Let's begin with an isoleucine. It sits on a helix of our target, the delta subunit of methyl-viologen-reducing hydrogenase from Candidatus Methanomassiliicoccus intestinalis, and it is an oily side chain with acidic neighbours on either side. We approach it with a helical minibinder of 83 residues. Every structure and outcome here is a computer prediction, with nothing measured.

Here is the target: MNDCRILIICCEKMKETVESADLPDSAVLALPCLGRIDEAVILRAFRKGADAVIIAGCVEGNCKYNSGNYQARRCVNEVRDILTEIGISGERLEILNLAPNQAVDLVNLFENMKEVVMRLGHPDILGAER

And here is the starting binder: SLLRKAFRLFRRLARLMKKRGGKKALKKLKKILKIILQVFADDAEESDFADAFKEAQELVNDDDEDEEFKELIRKLKKVLARA

In silico complex, binder last:
């Protein structure tokens, strides 16, 4: 499968770090704060055709707004459970916290996620727009 | 929040339908998830709400399902109506 769609959701502070990773064929969605992320945002990404979603949060920024980091991780856990309930592997959703100069960790995760998508194929989520 | 209440009902529906298993149960769970996501979209329009409620009512009227399932869908409809 050569048509792999990975969405990266990040806080605004991490946008430059994420873009500096130069991830081919990825899409980036920057939010003002990851504490505003909810389960519907992530699930809708899959319904709109994402094969996988990576949540990239800033370690430094998250120390200031610690509850935002906790809310994002809780949201990811809830979405993984929902995905599993409908037969979609939770491996398609990952969360990573990065320092601004640690784009290589994102590159590594992105490459691992591409391997997951190649193994699993496109998710079967009813009504997906591809 | 209403979204959290909707997903709590989804989880109860998933547990109920896991006892039956199979492709039919999974397809129904995916439809229920679609209904929730249509209502809670930031850009939801009146037609999205109308479609969601029509699909939910079809599930309430599904003769293949027991009353426990139908009651949970009715509760979901009430949560969605408040959204």
């Amino acid at each position: 499968m050569n048509d792999c769609r990975i969405l990266i959701i990040c806080c605004e502070k991490m946008k430059e770090t994420v873009e500096s990773a130069d991830l081919p064929d990825s899409a980036v969605l920057a939010l003002p704060c990851l504490g505003r992320i909810d389960e519907a945002v992530i699930l809708r990404a899959f319904r709109k055709g994402a094969d996988a979603v990576i949540i990239a949060g800033c370690v430094e920024g998250n120390c200031k707004y610690n509850s935002g980091n906790y809310q994002a991780r809780r949201c990811v856990n809830e979405v993984r459970d929902i995905l599993t309930e409908i037969g979609i592997s939770g491996e398609r959703l990952e969360i990573l916290n990065l320092a601004p100069n640690q784009a290589v960790d994102l590159v590594n995760l992105f490459e691992n996620m591409k391997e997951v998508v190649m193994r699993l194929g496109h998710p079967d989520i009813l009504g997906a727009e591809r | 929040s209403l979204l959290r209440k909707a997903f709590r009902l989804f989880r109860r529906l998933a547990r109920l339908m896991k006892k039956r298993g199979g492709k039919k149960a999974l397809k129904k769970l995916k439809k229920i998830l679609k209904i929730i996501l249509q209502v809670f979209a930031d850009d939801a329009e009146e037609s999205d709400f109308a479609d969601a409620f029509k699909e939910a009512q079809e599930l309430v009227n599904d003769d293949d399902e027991d009353e426990e399932f139908k009651e949970l869908i009715r509760k979901l409809k009430k949560v969605l109506a408040r959204a």

At the outset, the binder's first helix reaches from the target's Asp38 and Ala40 across to that isoleucine, Ile82, and its neighbours Glu78, Asp81 and Glu85. The second helix lies against the target's Leu43, Arg47, Ile86 and Leu126. Each step makes swaps in the binder, always starting from the best design so far.

The variant with L26I and Q38D should bind more tightly than the start. Both swaps are in the second helix. Position 26 rests on target Ile86 either way, while position 38 goes from having no steady partner to a salt bridge with target Arg47. A backbone hydrogen bond from binder Phe40 to target Arg44 is lost. The new charge pair is a plausible source of the gain, but the swaps arrive together, and we carry both forward.

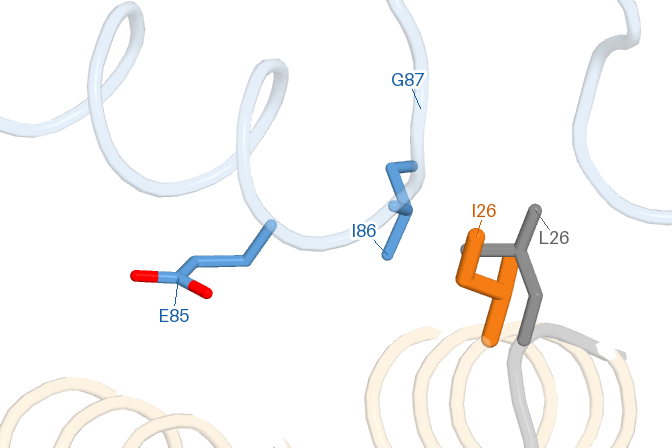
Here is L26I near target Glu85 and Ile86, with the old side chain gray, the new one orange and the target's residues blue. Here and below, any dashes link polar atoms that lie close in one sampled model; the text counts only contacts that most of the models share.

Should the binder carry L33E, its predicted affinity will fall. Leu33, in the second helix, nestles against the target's Leu43, Ile82 and Leu126; glutamate touches only Ile86. A charge probably pays dearly for shedding water in such an oily patch. We keep the leucine.

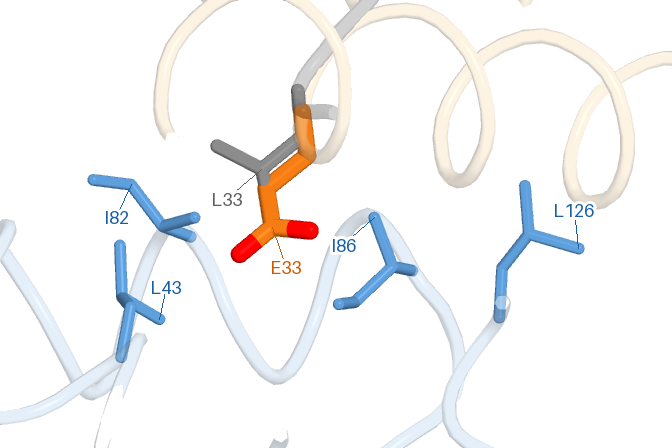
L33E is shown among target Leu43, Ile82, Ile86 and Leu126.

Next, K30T against the best design so far: predicted to be about equal. Threonine gives up the lysine's salt bridge and hydrogen bond to target Asp124 and its contact with Ile86, and leans on target Ile125 and Leu126. Either that bridge is worth little or new packing makes up for it. Lysine stays.

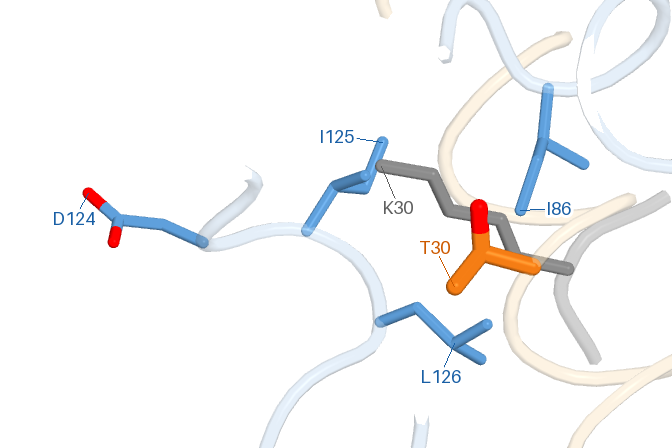
K30T appears with target Ile86, Asp124, Ile125 and Leu126.

The variant with F10R, L29Y, L37I and D38G should bind far less tightly. It does gain polar contacts: binder Arg10 pairs with target Glu78 and Glu85, and binder Tyr29 hydrogen-bonds to Glu85. But position 37 slips off target Ala40, and glycine erases the bridge to target Arg47 and may loosen the helix. We can't single out a culprit, and we keep none of them.

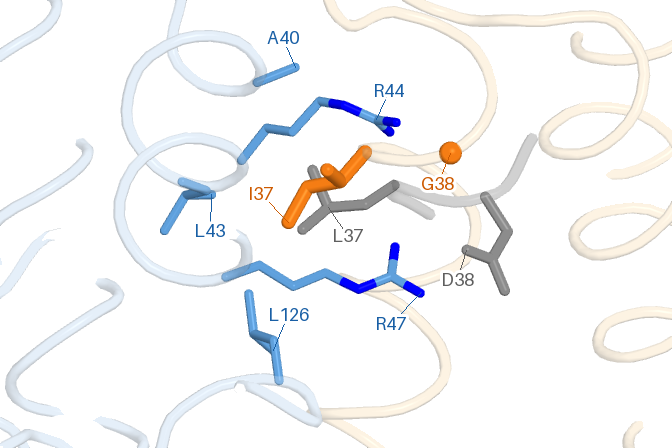
L37I and D38G face target Ala40, Leu43, Arg44 and Arg47.

Should the binder carry S1H, L33V, F53Q and D66T, its modelled affinity will hold about steady. Positions 1, 53 and 66 have no lasting contact with the target, before or after. The smaller Val33 keeps target Leu126 but loses Leu43 and Ile82, while binder Phe10 picks up target Glu85 and Ile86, perhaps in compensation. The design stays as it is.

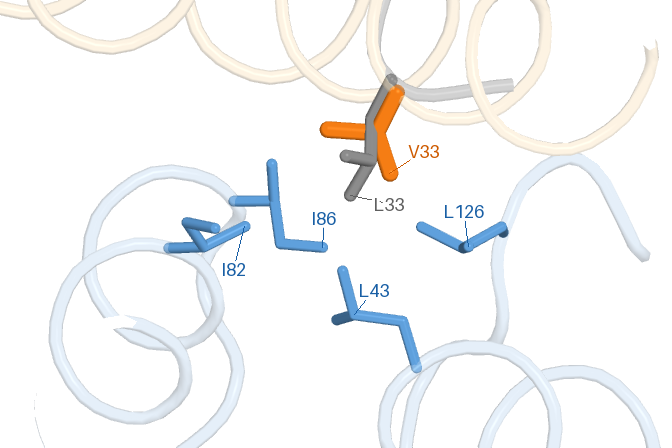
L33V is seen beside target Leu43, Ile82, Ile86 and Leu126.

Now R11F, set against the best design so far: the prediction is better. This first-helix arginine forms salt bridges with target Glu78 and Asp81. Phenylalanine sacrifices both and lies across the target's Glu78, Asp81, Ile82 and Glu85. Why would a ring suit so acidic a spot? Exposed salt bridges compete with water, whereas a ring can cover the isoleucine and the carbon stems of the acids, which is probably worth more. This swap stands alone, so it earns the credit, and we adopt it.

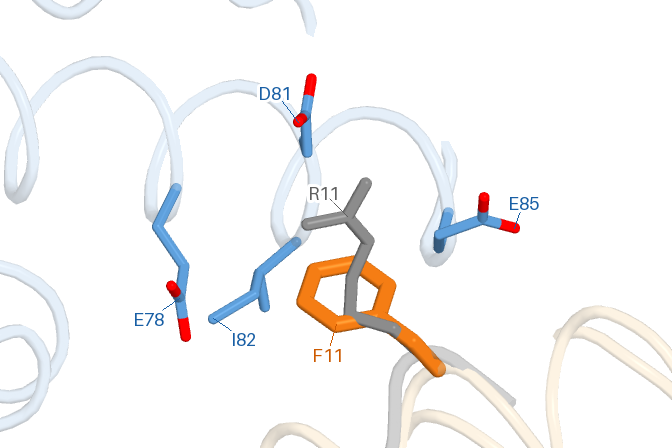
R11F is drawn with target Glu78, Asp81, Ile82 and Glu85.

The K34N variant should bind about as well as the best design so far. In the second helix, Lys34 puts a positive charge near target Arg47. Asparagine instead hydrogen-bonds to that arginine and to the backbone of target Leu126. It looks more comfortable, so the contacts don't explain the tie. We don't take it up here.

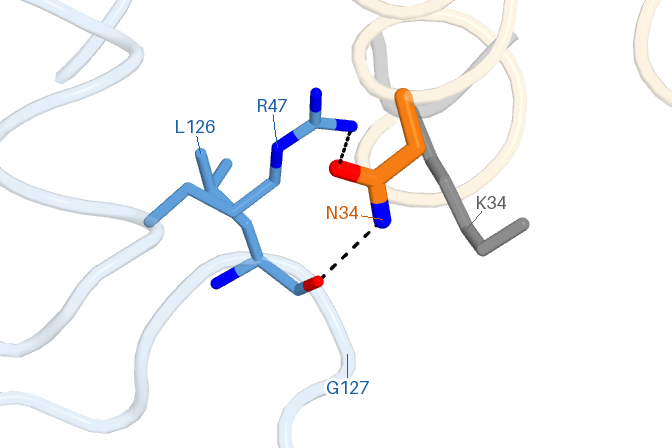
K34N sits beside target Arg47, Leu126 and Gly127.

Give the binder R4W, F10L, K18H and D38E, and its predicted affinity drops sharply. Beforehand, binder Arg4 hydrogen-bonds to target Gln71, Phe10 touches target Ile82 and Glu85, and Lys18 and Asp38 pair with target Glu85 and Arg47, respectively. Afterwards the binder can't be placed reliably, so we have no new contacts to interpret. We discard the set.

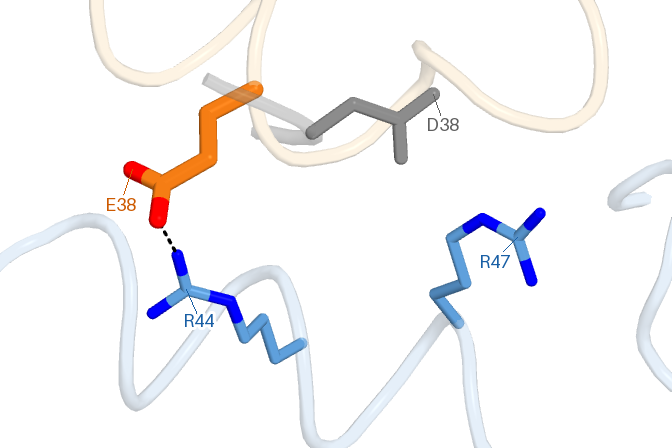
D38E is shown with target Arg44 and Arg47.

For F7L, F11R, K31R and K75R, the computed verdict is worse. Position 7, in the first helix, loses its reach to target Leu43. Position 11 regains its salt bridges but leaves target Glu85, and positions 31 and 75 stay out of contact. Losing aromatic packing seems the likely cost, and both rings remain in our design.

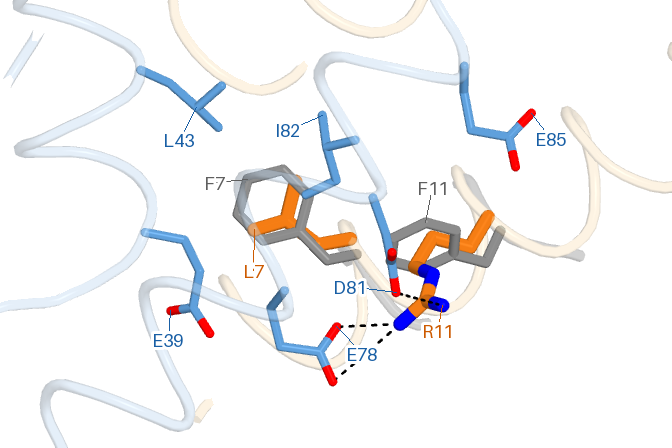
F11R and F7L appear with target Glu39, Leu43, Glu78, Asp81 and Ile82.

The variant with L3V, F7L, K34R and F40I should bind less tightly. Binder Val3 lets go of the target's Asp38, and position 40 loses its backbone hydrogen bond to target Arg44, which is present again in the best design so far. Binder Leu7 keeps the ring's partners, and Arg34 gains hydrogen bonds to the target's backbone at Ile125 and Leu126. Smaller side chains on the first helix may fit less snugly, though no swap is isolated. None is kept.

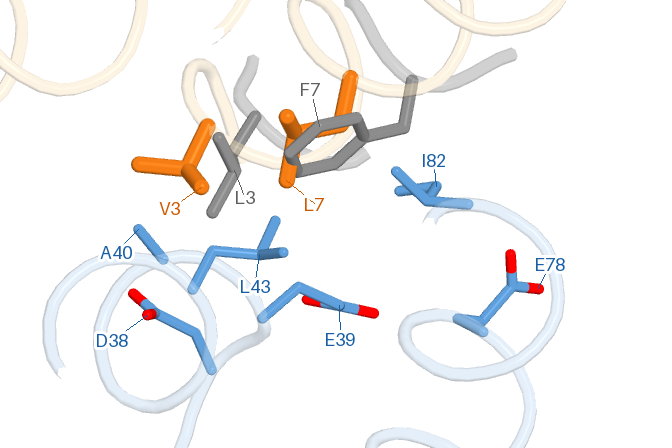
F7L and L3V face target Asp38, Glu39, Ala40, Leu43 and Ile82.

Should the binder carry F11R, L33I, K34N and A41P, its expected affinity will fall a long way. Binder Ile33 adds contact with target Ile86 and Leu126, Asn34 bonds to target Arg47, and Pro41, in a loop, meets target Arg44. Against that, the ring at 11 is gone, and proline may strain the backbone. Those costs could outweigh the gains, and we set the variant aside.

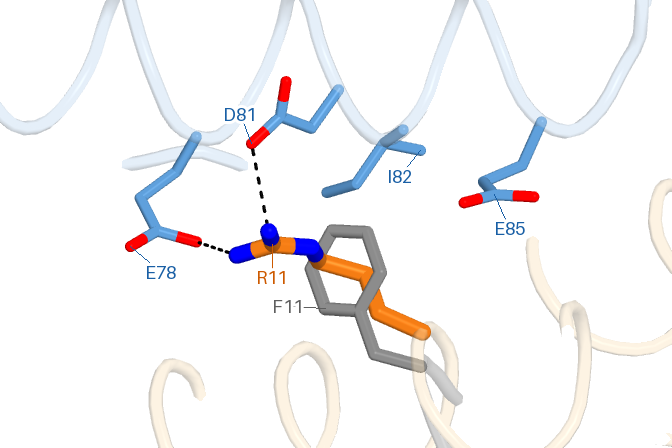
F11R is seen against target Glu78, Asp81, Ile82 and Glu85.

Then F10L, F11A, L29A and L37F, compared with the best design so far: predicted to be far worse. No trustworthy bound arrangement emerges. The swaps remove two rings from target Ile82, shrink a residue that only grazes the target, and add bulk where binder Leu37 meets target Ala40 and Leu43. Lost packing and crowding are both possible. Nothing carries forward.

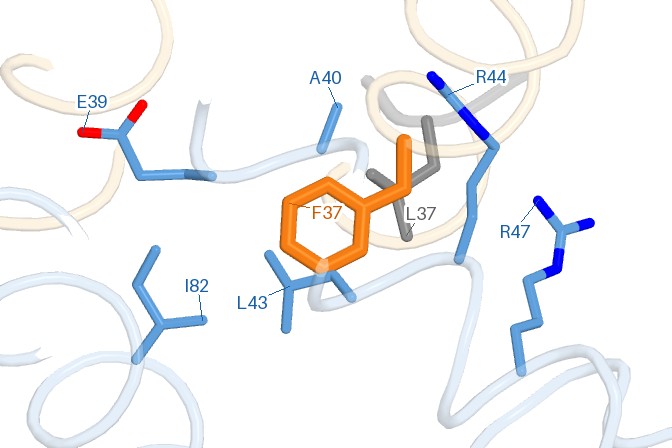
L37F, laid onto the earlier design's pose, is shown near target Ala40, Leu43, Arg44 and Arg47.

The variant with R4W and F11N should bind much more weakly. Binder Trp4 finds no steady partner, where arginine has a hydrogen bond to target Gln71. Binder Asn11 bonds to target Glu78 but offers none of the ring's broad packing. That fits the idea that covering this surface matters, although either swap could contribute. We keep neither.

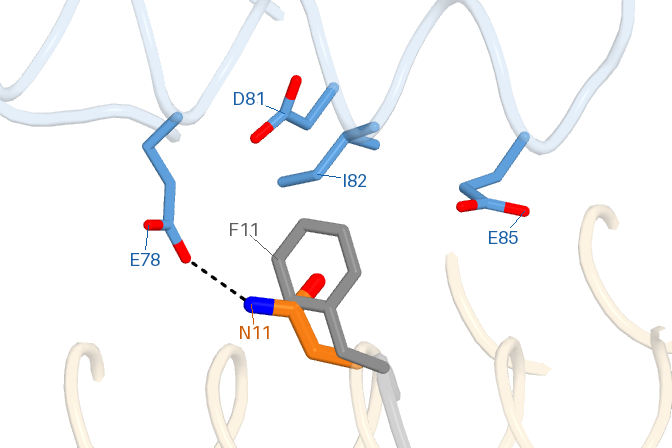
F11N is drawn beside target Glu78, Asp81, Ile82 and Glu85.

If the binder takes on F11H, K34W, L37Q and F40Y, its predicted affinity falls. Contacts are plentiful: binder His11 hydrogen-bonds to target Glu78 and Glu85, Trp34 lies on target Arg47 and Ile125, and Tyr40 bonds to the target's Asp38. Binder Gln37 bonds to target Ala40 and Arg47 but leaves Leu43. Polar groups at 11 and 37 may not repay the oily contact they replace. We pass on these too.

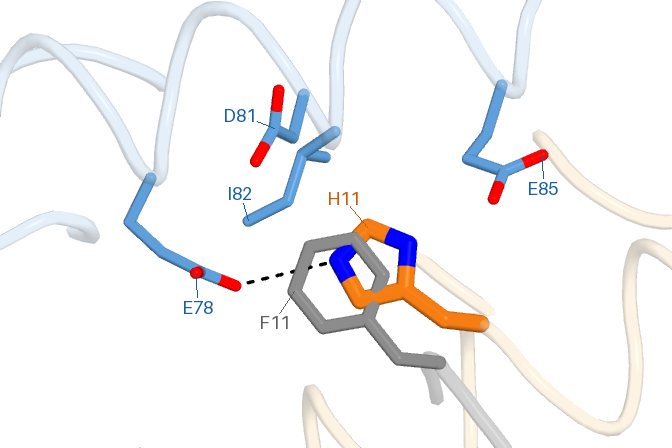
F11H appears among target Glu78, Asp81, Ile82 and Glu85.

For S1N, L3M, L33I and K34N, the computed comparison comes out better. Position 1 still has no steady contact, and Met3 keeps the target's Asp38 and Ala40. Where binder Leu33 by now touches only target Ile82, isoleucine also reaches Ile86 and Leu126. Binder Asn34 replaces a like-charge encounter with hydrogen bonds to target Arg47 and the Leu126 backbone. Elsewhere, binder Asp43 gains a bridge to target Arg44, and binder Lys30 loses its bridge to target Asp124. Since K34N alone is a tie, the gain presumably needs at least one of its companions. We adopt all four.

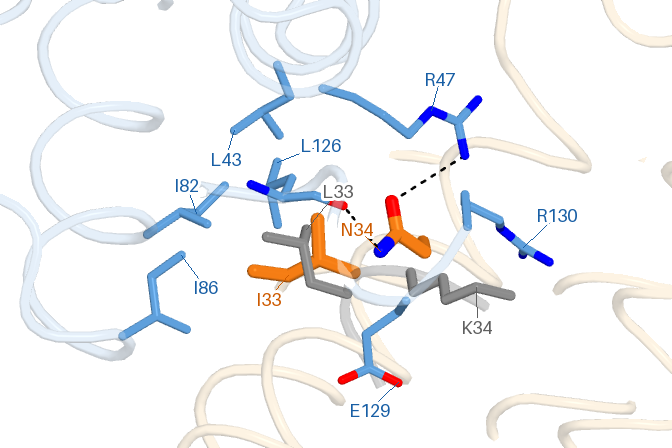
L33I and K34N are shown with target Arg47, Ile82, Ile86, Leu126 and Arg130.

The variant with F11T and D38Y should bind far less tightly than this new design. It removes both the ring over target Ile82 and the aspartate that now pairs with target Arg47 and Arg130. Its position on the target is too uncertain to read, so we can't divide the blame. Both swaps are dropped.

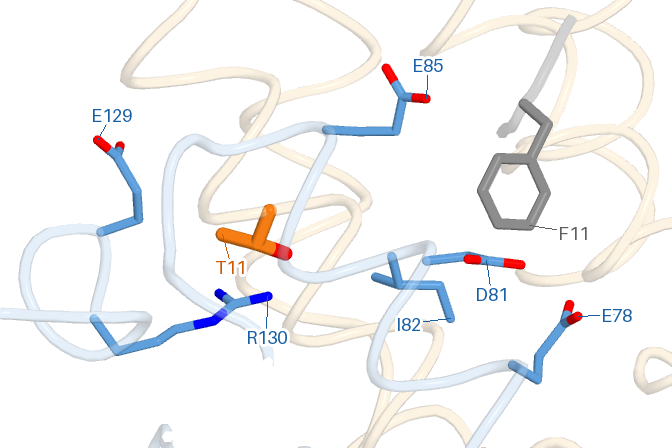
F11T, laid onto the earlier design's pose, is drawn with target Glu78, Asp81, Ile82 and Glu85.

Should the binder carry M3I, R4S, I33F and E55Y, its modelled affinity will fall steeply. Binder Ile3 and Ser4 only brush the target, and Tyr55, in the third helix, forfeits a salt bridge to target Arg130. Binder Phe33 touches target Leu43, Ile82, Ile86 and Ile125, but positions 30, 33 and 34 all lose contacts with target Leu126. The ring may be nudging that loop away, though the other losses could matter as much. We leave these out.

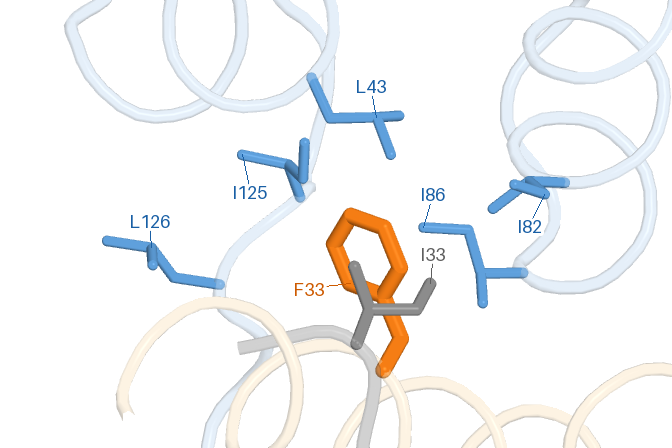
I33F sits among target Leu43, Ile82, Ile86, Ile125 and Leu126.

So the best design overall carries S1N, L3M, R11F, L26I, L33I, K34N and Q38D. It is predicted to bind far better than the start, with a confidently modelled interface.

Here is its sequence: NLMRKAFRLFFRLARLMKKRGGKKAIKKLKKIINIILDVFADDAEESDFADAFKEAQELVNDDDEDEEFKELIRKLKKVLARA

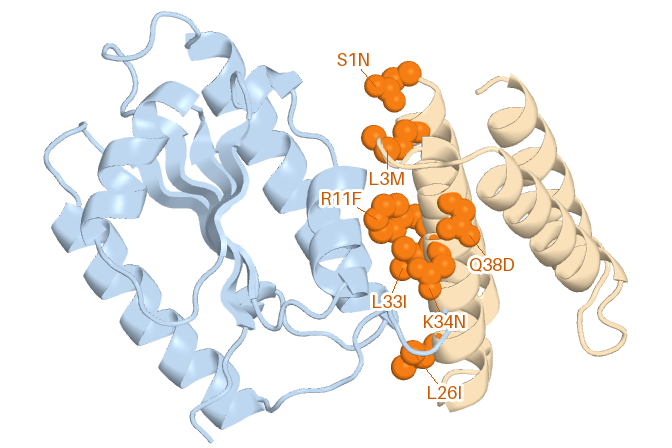
The whole final complex shows the target in pale blue and the binder in pale orange, with side chains that differ from the start as orange spheres.

What does this target want from a binder? The predictions favor a hydrophobic cover over the target's Leu43, Ile82 and Ile86. On the binder's first helix, that means phenylalanines at 7, 10 and 11, with the clearest evidence at 11, and methionine or leucine at 3. On the second helix, it means aliphatic side chains at 26, 33 and 37. Around that core, they favor partners for the target's arginines: binder Asn34 and Asp38 for Arg47, binder Asp38 and Glu55 for Arg130, and binder Asp43 for Arg44, although none is shown to help on its own.

The predictions argue against an acid at binder position 33 and against arginine at 11, however inviting the nearby acids look. More tentatively, since those swaps come in groups, they disfavor small or polar residues at 11, a bulky ring at 33 or 37, and giving up the binder's Asp38. On this surface, extra polar contacts are not predicted to make up for uncovering the oily core.